Substitutions in a nanobody designed against a Lokiarchaeota DUF211 protein

The target is a DUF211 domain-containing protein from Candidatus Lokiarchaeota, possibly a single domain of it: MIRRLVLDILKPFDPEINIVATELINRCKNSNDVSVNITVYEVDKLTTTCKVIIEGTHLDYDEIQEILISMNCVIHSLDQVVAGSKLVEDIDTPLD

The starting nanobody (VHH), numbered sequentially along its chain, is: QVKLEESGGGLVQAGGSLRLSCAASERSSSINDMAWFRQAPGAEREFVAVIGWFTGRTYYADSVKGRFTISRDNAKVTVYLQMNNLKREDTAVYFCAVSRLIRRGRLAELVDYWGQGTQVTVSS

All structures and effects described here are computed predictions, and none has been measured experimentally.

The first step, D33->S, is predicted to hurt binding severely. In the parent sequence, D33 of CDR1 lies against target F13 and hydrogen-bonds to the backbone of F13 and D14, despite the nearby negative charge of D14. The variant has no reliable docked structure, suggesting that the shorter, neutral serine cannot replace this anchor.

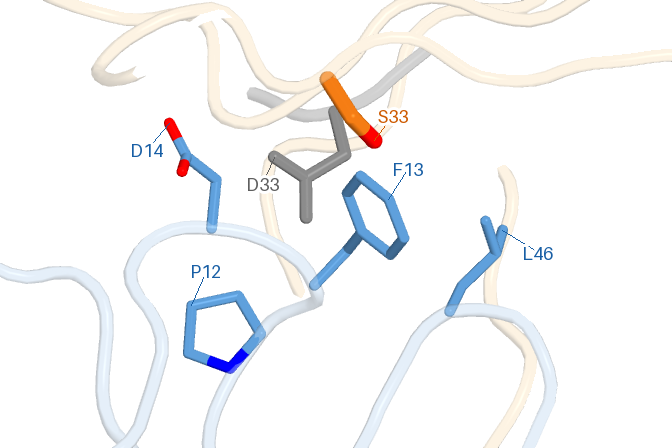
D33->S is shown with target P12, F13, D14 and L46, with the old side chain gray, the new one orange and target residues blue. Dashes in these pictures mark polar contacts in a single prediction; the text goes by what most predictions agree on, which may be fewer bonds.

For D33->E/F54->I/L110->F/D112->V, predicted affinity falls far below that of the parent sequence. Besides lengthening D33, this step alters binder F54, which rests on target D14, P15 and M71, binder L110, which touches target P12 and T47, and binder D112, which meets target L46. No dependable complex emerges, and the loss cannot be assigned to one substitution.

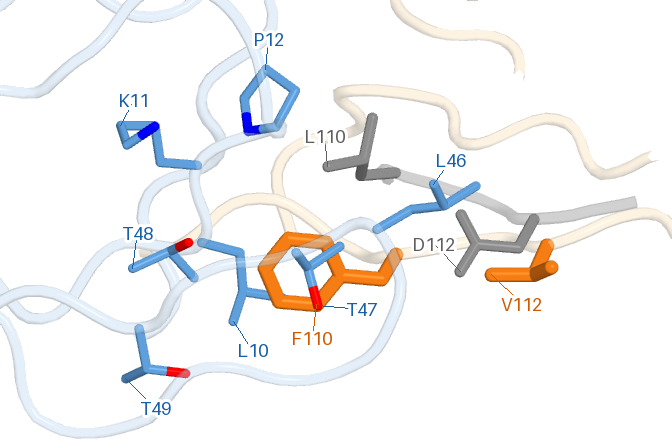
L110->F and D112->V are overlaid on the parent pose near target L10, P12, L46 and T47.

With W53->Y/T55->K/R103->L/D112->M, modelled binding comes out weaker than for the parent sequence. Binder Y53 loses the tryptophan's contact with target N72. K55 reaches target I19 but gives up the threonine's side-chain hydrogen bond to D14, and L103 forfeits a salt bridge to target E66 and contact with I69. Added packing around target K45 and L46, partly from M112, apparently does not compensate.

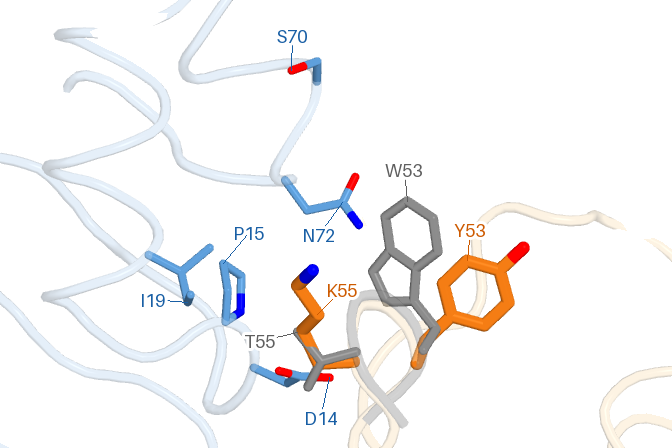
T55->K and W53->Y are shown with target D14, P15, I19, S70 and N72.

D33->S/F54->I lowers predicted binding relative to the parent sequence. Binder S33 still touches target F13 but lacks the aspartate's hydrogen bonds, while I54 loses target P15 and M71. The pose shifts: binder N32 leaves target N72 to bond with the F13 and D14 backbone, and binder G56 releases D14. This rearrangement may be why the penalty is milder than for D33->S alone.

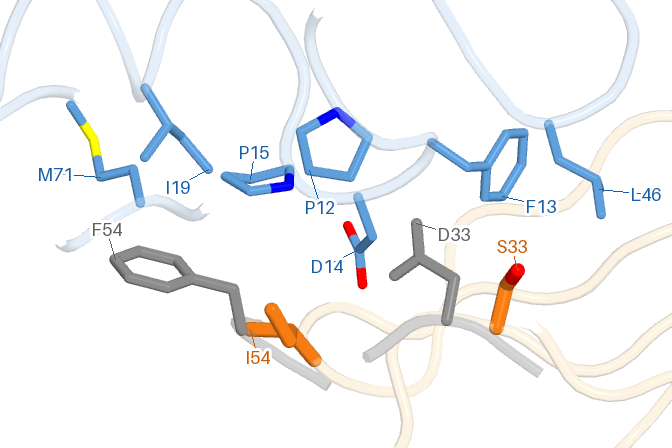
F54->I and D33->S are shown with target F13, D14, P15, I19 and M71.

Taken together, N32->F/W53->Y appear in the model to disfavor binding strongly. Both original binder residues contact target N72, N32 through a hydrogen bond that a phenylalanine side chain cannot make. Disturbing both may undermine this edge of the interface, although the variant gives no trustworthy pose to confirm it.

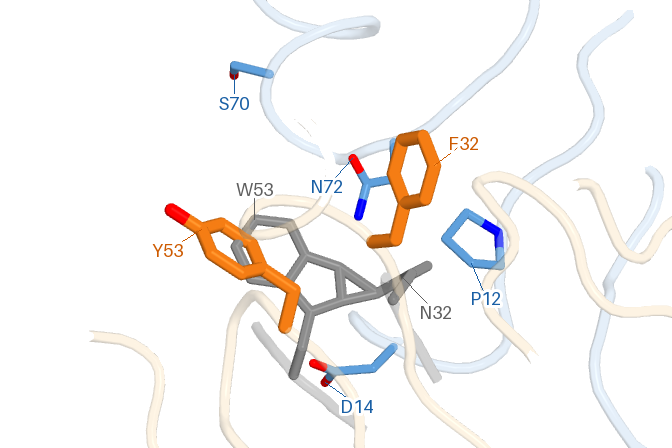
W53->Y and N32->F are shown with target P12, D14, S70 and N72.

In simulations of the complex, F54->L/T55->Q/R106->K/A108->R is predicted to bind much less favorably than the parent sequence. The step replaces the CDR2 ring and hydroxyl that meet target D14. In CDR3, it changes R106, which only grazes target Q65, and puts a long, charged residue where A108 meets target I69. Docking becomes uncertain, leaving the individual effects unresolved.

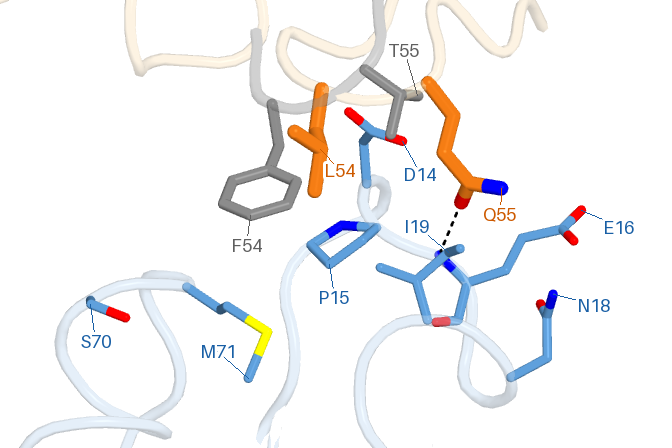
T55->Q and F54->L are shown with target D14, P15, I19 and M71.

The next step, T55->D/R57->H/R103->D/D112->L, is predicted to hurt binding badly. It removes the arginines that pair with target E16 and E66, and places carboxylates where the binder faces target D14 and E66. Repulsion from these acidic residues is a plausible cause, but no convincing complex is obtained.

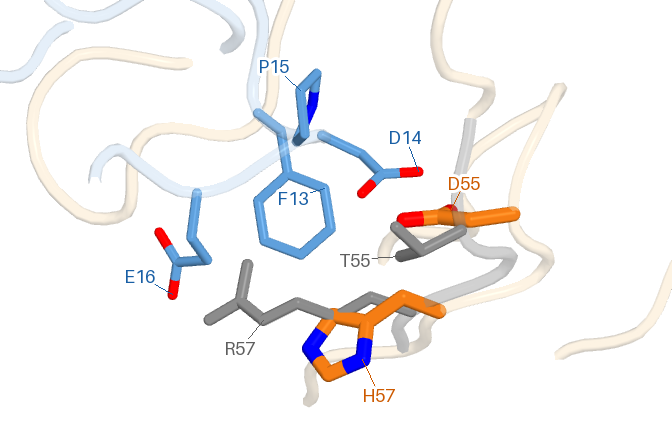
R57->H and T55->D are overlaid on the parent pose near target F13, D14, P15 and E16.

For V50->I/R57->Y/Y59->W/S99->G, computed affinity drops sharply relative to the parent sequence. Binder V50, R57 and Y59 surround target F13, whereas S99 just brushes target L46. The variant finds no settled placement, possibly because bulkier groups crowd F13 and tyrosine cannot keep the salt bridge to target E16.

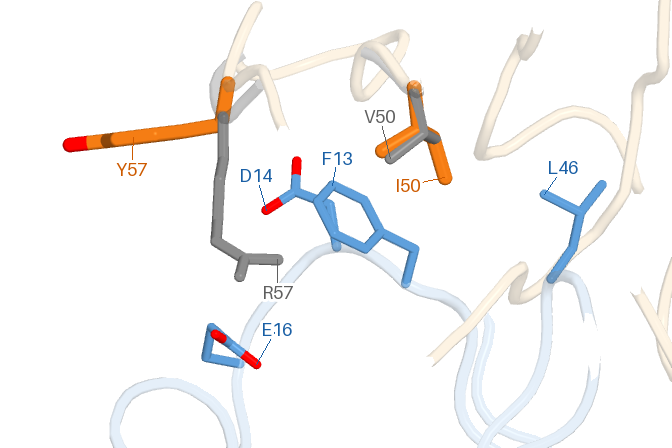
R57->Y and V50->I are overlaid on the parent pose near target F13, D14, E16 and L46.

With G52->S/L110->V, predicted binding comes out far weaker than for the parent sequence. Binder G52 sits at the margin of target F13 and D14, where a side chain may not fit, and valine may be too short to reach target P12 and T47 as L110 does. Without a reliable structure, these possibilities cannot be separated.

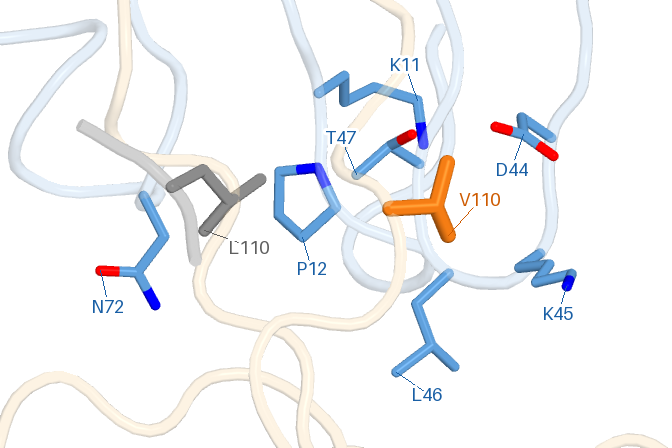
L110->V is overlaid on the parent pose near target P12, K45, L46 and T47.

R57->F/S99->P/L101->T/R103->K causes modelled binding to deteriorate greatly. Phenylalanine cannot pair with target E16, threonine offers less surface than binder L101 to target N72, and proline restricts the CDR3 backbone. Lysine retains the charge that faces target E66. The binder's position is again poorly defined, so the cause remains open.

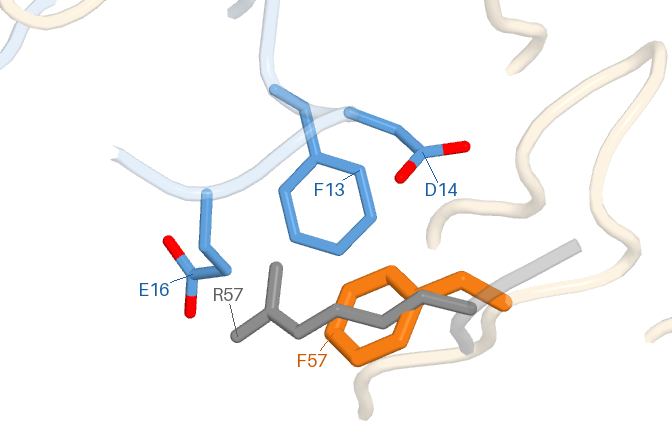
R57->F is overlaid on the parent pose near target F13, D14 and E16.

As a pair, L101->F/D112->V appear in the model to favor binding. Binder L101 touches only target N72, whereas F101 also covers I69 and V74. V112 keeps the contact with target L46 while removing a charge beside it, and binder A35 now meets L46 too. Either substitution could help by improving hydrophobic contact, and both enter the parent sequence.

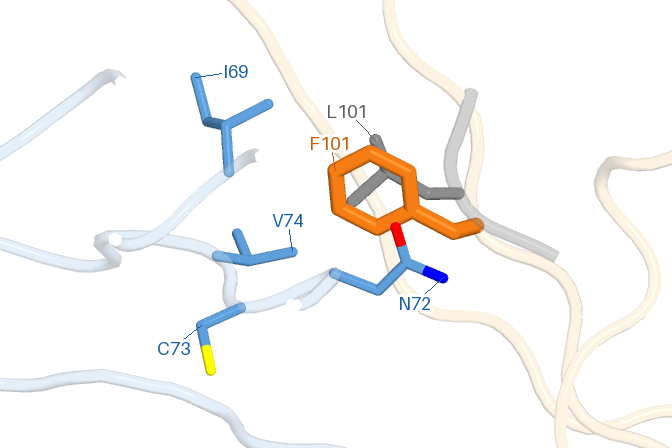
L101->F is shown with target I69, N72, C73 and V74.

In simulations, the S99->L variant is predicted to bind more favorably than this new parent sequence. Leucine turns a marginal contact with target L46 into firm packing, probably shielding that nonpolar side chain better than serine does. Elsewhere, binder V50 gains target L46, F54 gains I19, and the I31 backbone bonds to N72. Binder N32, A35 and F101 lose packing against target N72, L46 and I69, respectively. L99 is carried forward.

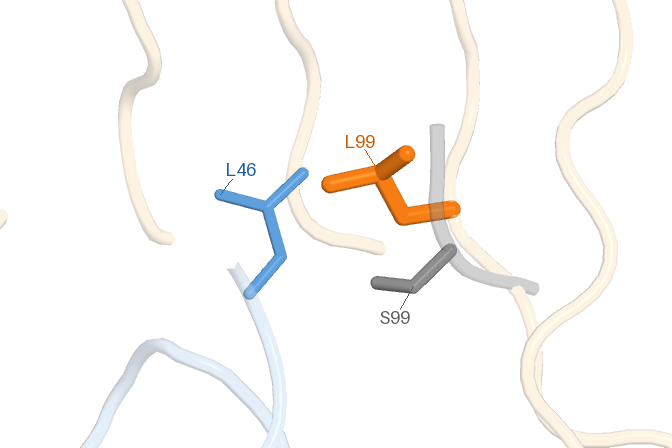
S99->L is shown with target L46.

The D33->S/G56->S step is predicted to hurt binding severely. It removes the carboxylate that holds the target F13 and D14 backbone, and adds a side chain to binder G56, whose backbone bonds to D14. No credible pose results. Since D33->S alone is very damaging in the starting sequence, little can be inferred about G56.

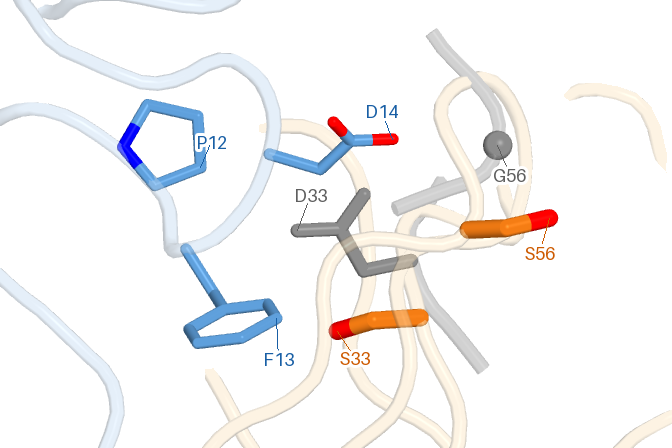
D33->S and G56->S are shown with target P12, F13 and D14.

For F54->I, predicted affinity falls far below that of the parent sequence. Binder F54 now spans target D14, P15, I19, E23 and M71. Isoleucine keeps the backbone hydrogen bond to D14 but packs only against M71. Binder T55 also loses target I19, I31 loses N72, and framework F47 loses K45. The broad ring seems to fill a surface that a compact, branched side chain cannot.

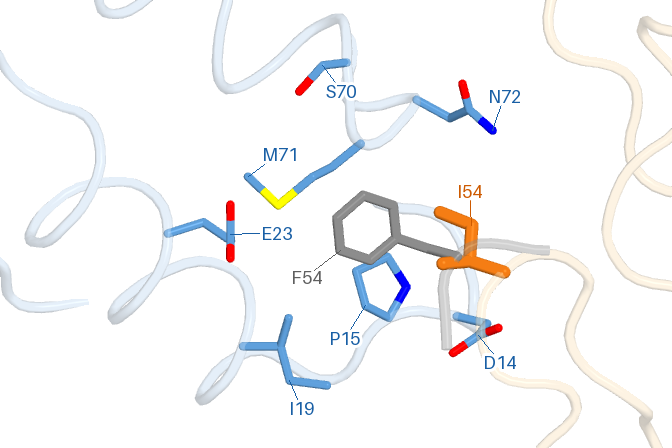
F54->I is shown with target D14, P15, I19, E23 and M71.

With D33->E/G52->F/R103->K/L107->I, computed binding comes out much weaker than for the parent sequence. In the current parent model, binder R103 bonds to the target I75 backbone and L107 rests against target H76. The step alters both, lengthens the D33 anchor and introduces a ring beside target F13 and D14. Crowding is plausible, but the variant does not dock reliably enough to tell.

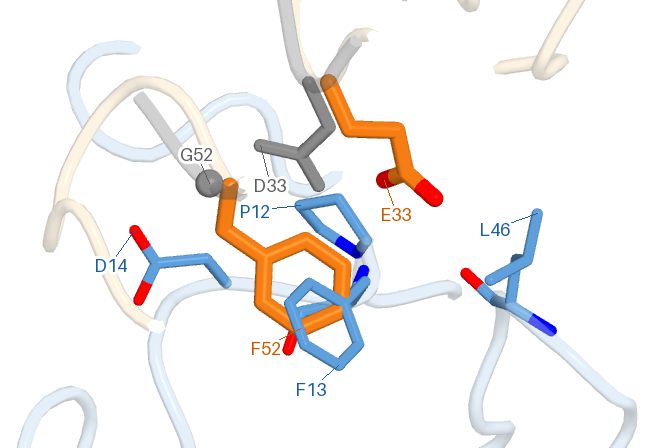
D33->E and G52->F are overlaid on the parent pose near target P12, F13, D14 and L46.

T58->I/F101->I/R103->G/E109->M improves predicted binding over the parent sequence. Binder I101 keeps the contacts that F101 by now makes with target L10, K11, P12, T47 and V74, while I58 and M109 only skim target F13 and L10, respectively. G103 gives up the bond to target I75, but binder R106 gains a backbone-to-backbone hydrogen bond with target H76, and binder F47 moves from target K45 to L46. Glycine may let CDR3 settle against the target strand, although no substitution is isolated. All four are carried forward.

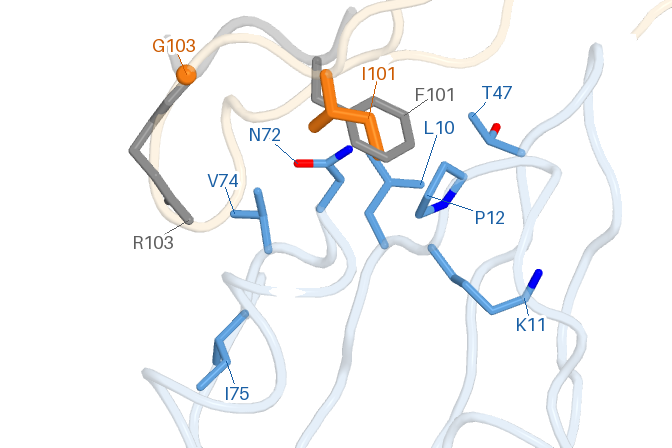
F101->I and R103->G are shown with target L10, P12, T47, V74 and I75.

In combination, F54->I/A108->P appear in the model to disfavor binding strongly. Binder I54 retains target P15 and M71 but loses I19 and E23. P108 touches target L10, V74 and H76, yet proline has no amide hydrogen, and the backbone bond from A108 to H76 disappears. The bonds from binder R106 to H76 and from G56 to target D14 are also lost, so both loops may contribute.

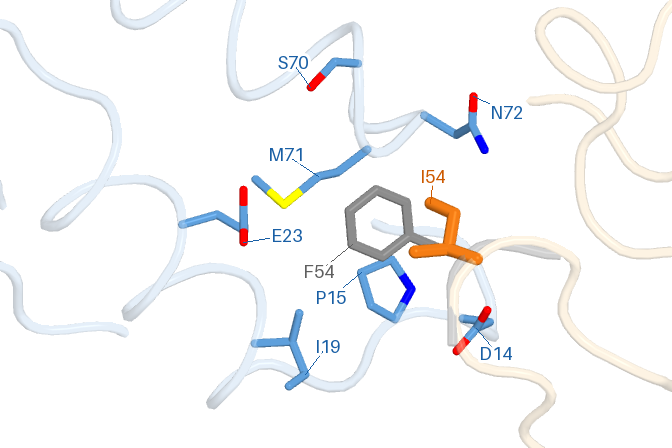
F54->I, from the F54->I/A108->P variant, is shown with target D14, P15, I19, E23 and M71.

In simulations, I31->V/G103->Q/G105->D/L110->I is predicted to bind less favorably than the parent sequence. Binder V31 preserves the backbone bond to target N72, and Q103 gains contact with target V74 and a bond to the I75 backbone. However, D105 makes no lasting contact, I110 loses target L46, binder R106 loses its bond to H76, and D33 no longer lies against F13. Replacing the glycines may distort CDR3, though the reduced cover of L46 could matter as much.

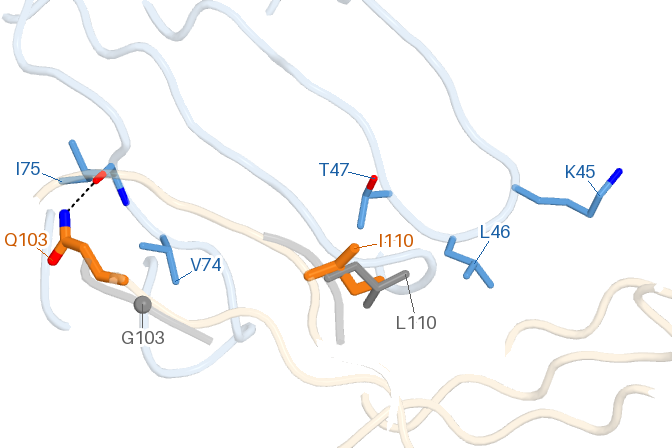
L110->I and G103->Q are shown with target L46, T47, V74 and I75.

F54->I alone, in the present parent sequence, is predicted to hurt binding greatly. Isoleucine touches target M71 and N72 but no longer packs against D14, P15, I19 or E23. Binder T55 loses target I19 and G56 loses its bond to D14, suggesting that the ring also helps seat the surrounding CDR2 loop.

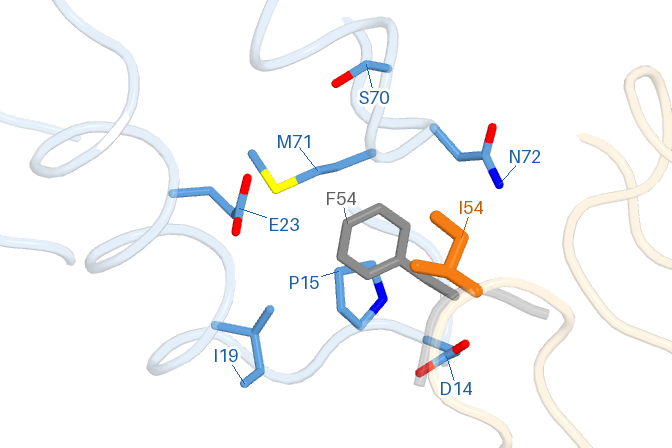
F54->I is shown with target D14, P15, I19, E23, M71 and N72.

The best design carries T58->I/S99->L/L101->I/R103->G/E109->M/D112->V. It is predicted to bind far better than the starting nanobody, and its interface is modelled with confidence. Its sequence is: QVKLEESGGGLVQAGGSLRLSCAASERSSSINDMAWFRQAPGAEREFVAVIGWFTGRIYYADSVKGRFTISRDNAKVTVYLQMNNLKREDTAVYFCAVLRIIGRGRLAMLVVYWGQGTQVTVSS

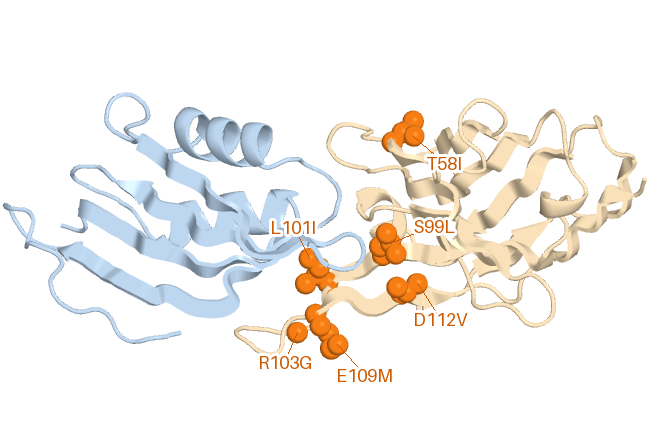
The final complex is shown with the target pale blue, the binder pale orange and side chains that differ from the start as orange spheres.

The predictions favor a binder that grips the target loop around F13 and D14. This calls for aspartate at binder position 33 to bond with the loop's backbone, and an aromatic ring at 54 to cover target P15, I19, E23 and M71. Single substitutions support both preferences. The backbone of binder residues 53 to 56 and the T55 hydroxyl engage target D14, while binder V50, R57 and Y59 enclose F13 and R57 pairs with E16. These roles rest on modelled contacts and combined substitutions only.

The predictions also favor nonpolar cover for target L46, most clearly from leucine at binder position 99, supported by F47, V50 and L110. A hydrophobic residue at binder position 101 suits the patch around target L10, P12, T47 and V74, and the backbones of binder R106 and A108 bond to target H76. Serine at 33 and isoleucine at 54 are the clearest choices to avoid. With less certainty, the predictions argue against acidic replacements facing target D14, added bulk around F13, proline at binder position 108, and replacing the CDR3 glycines at 103 and 105.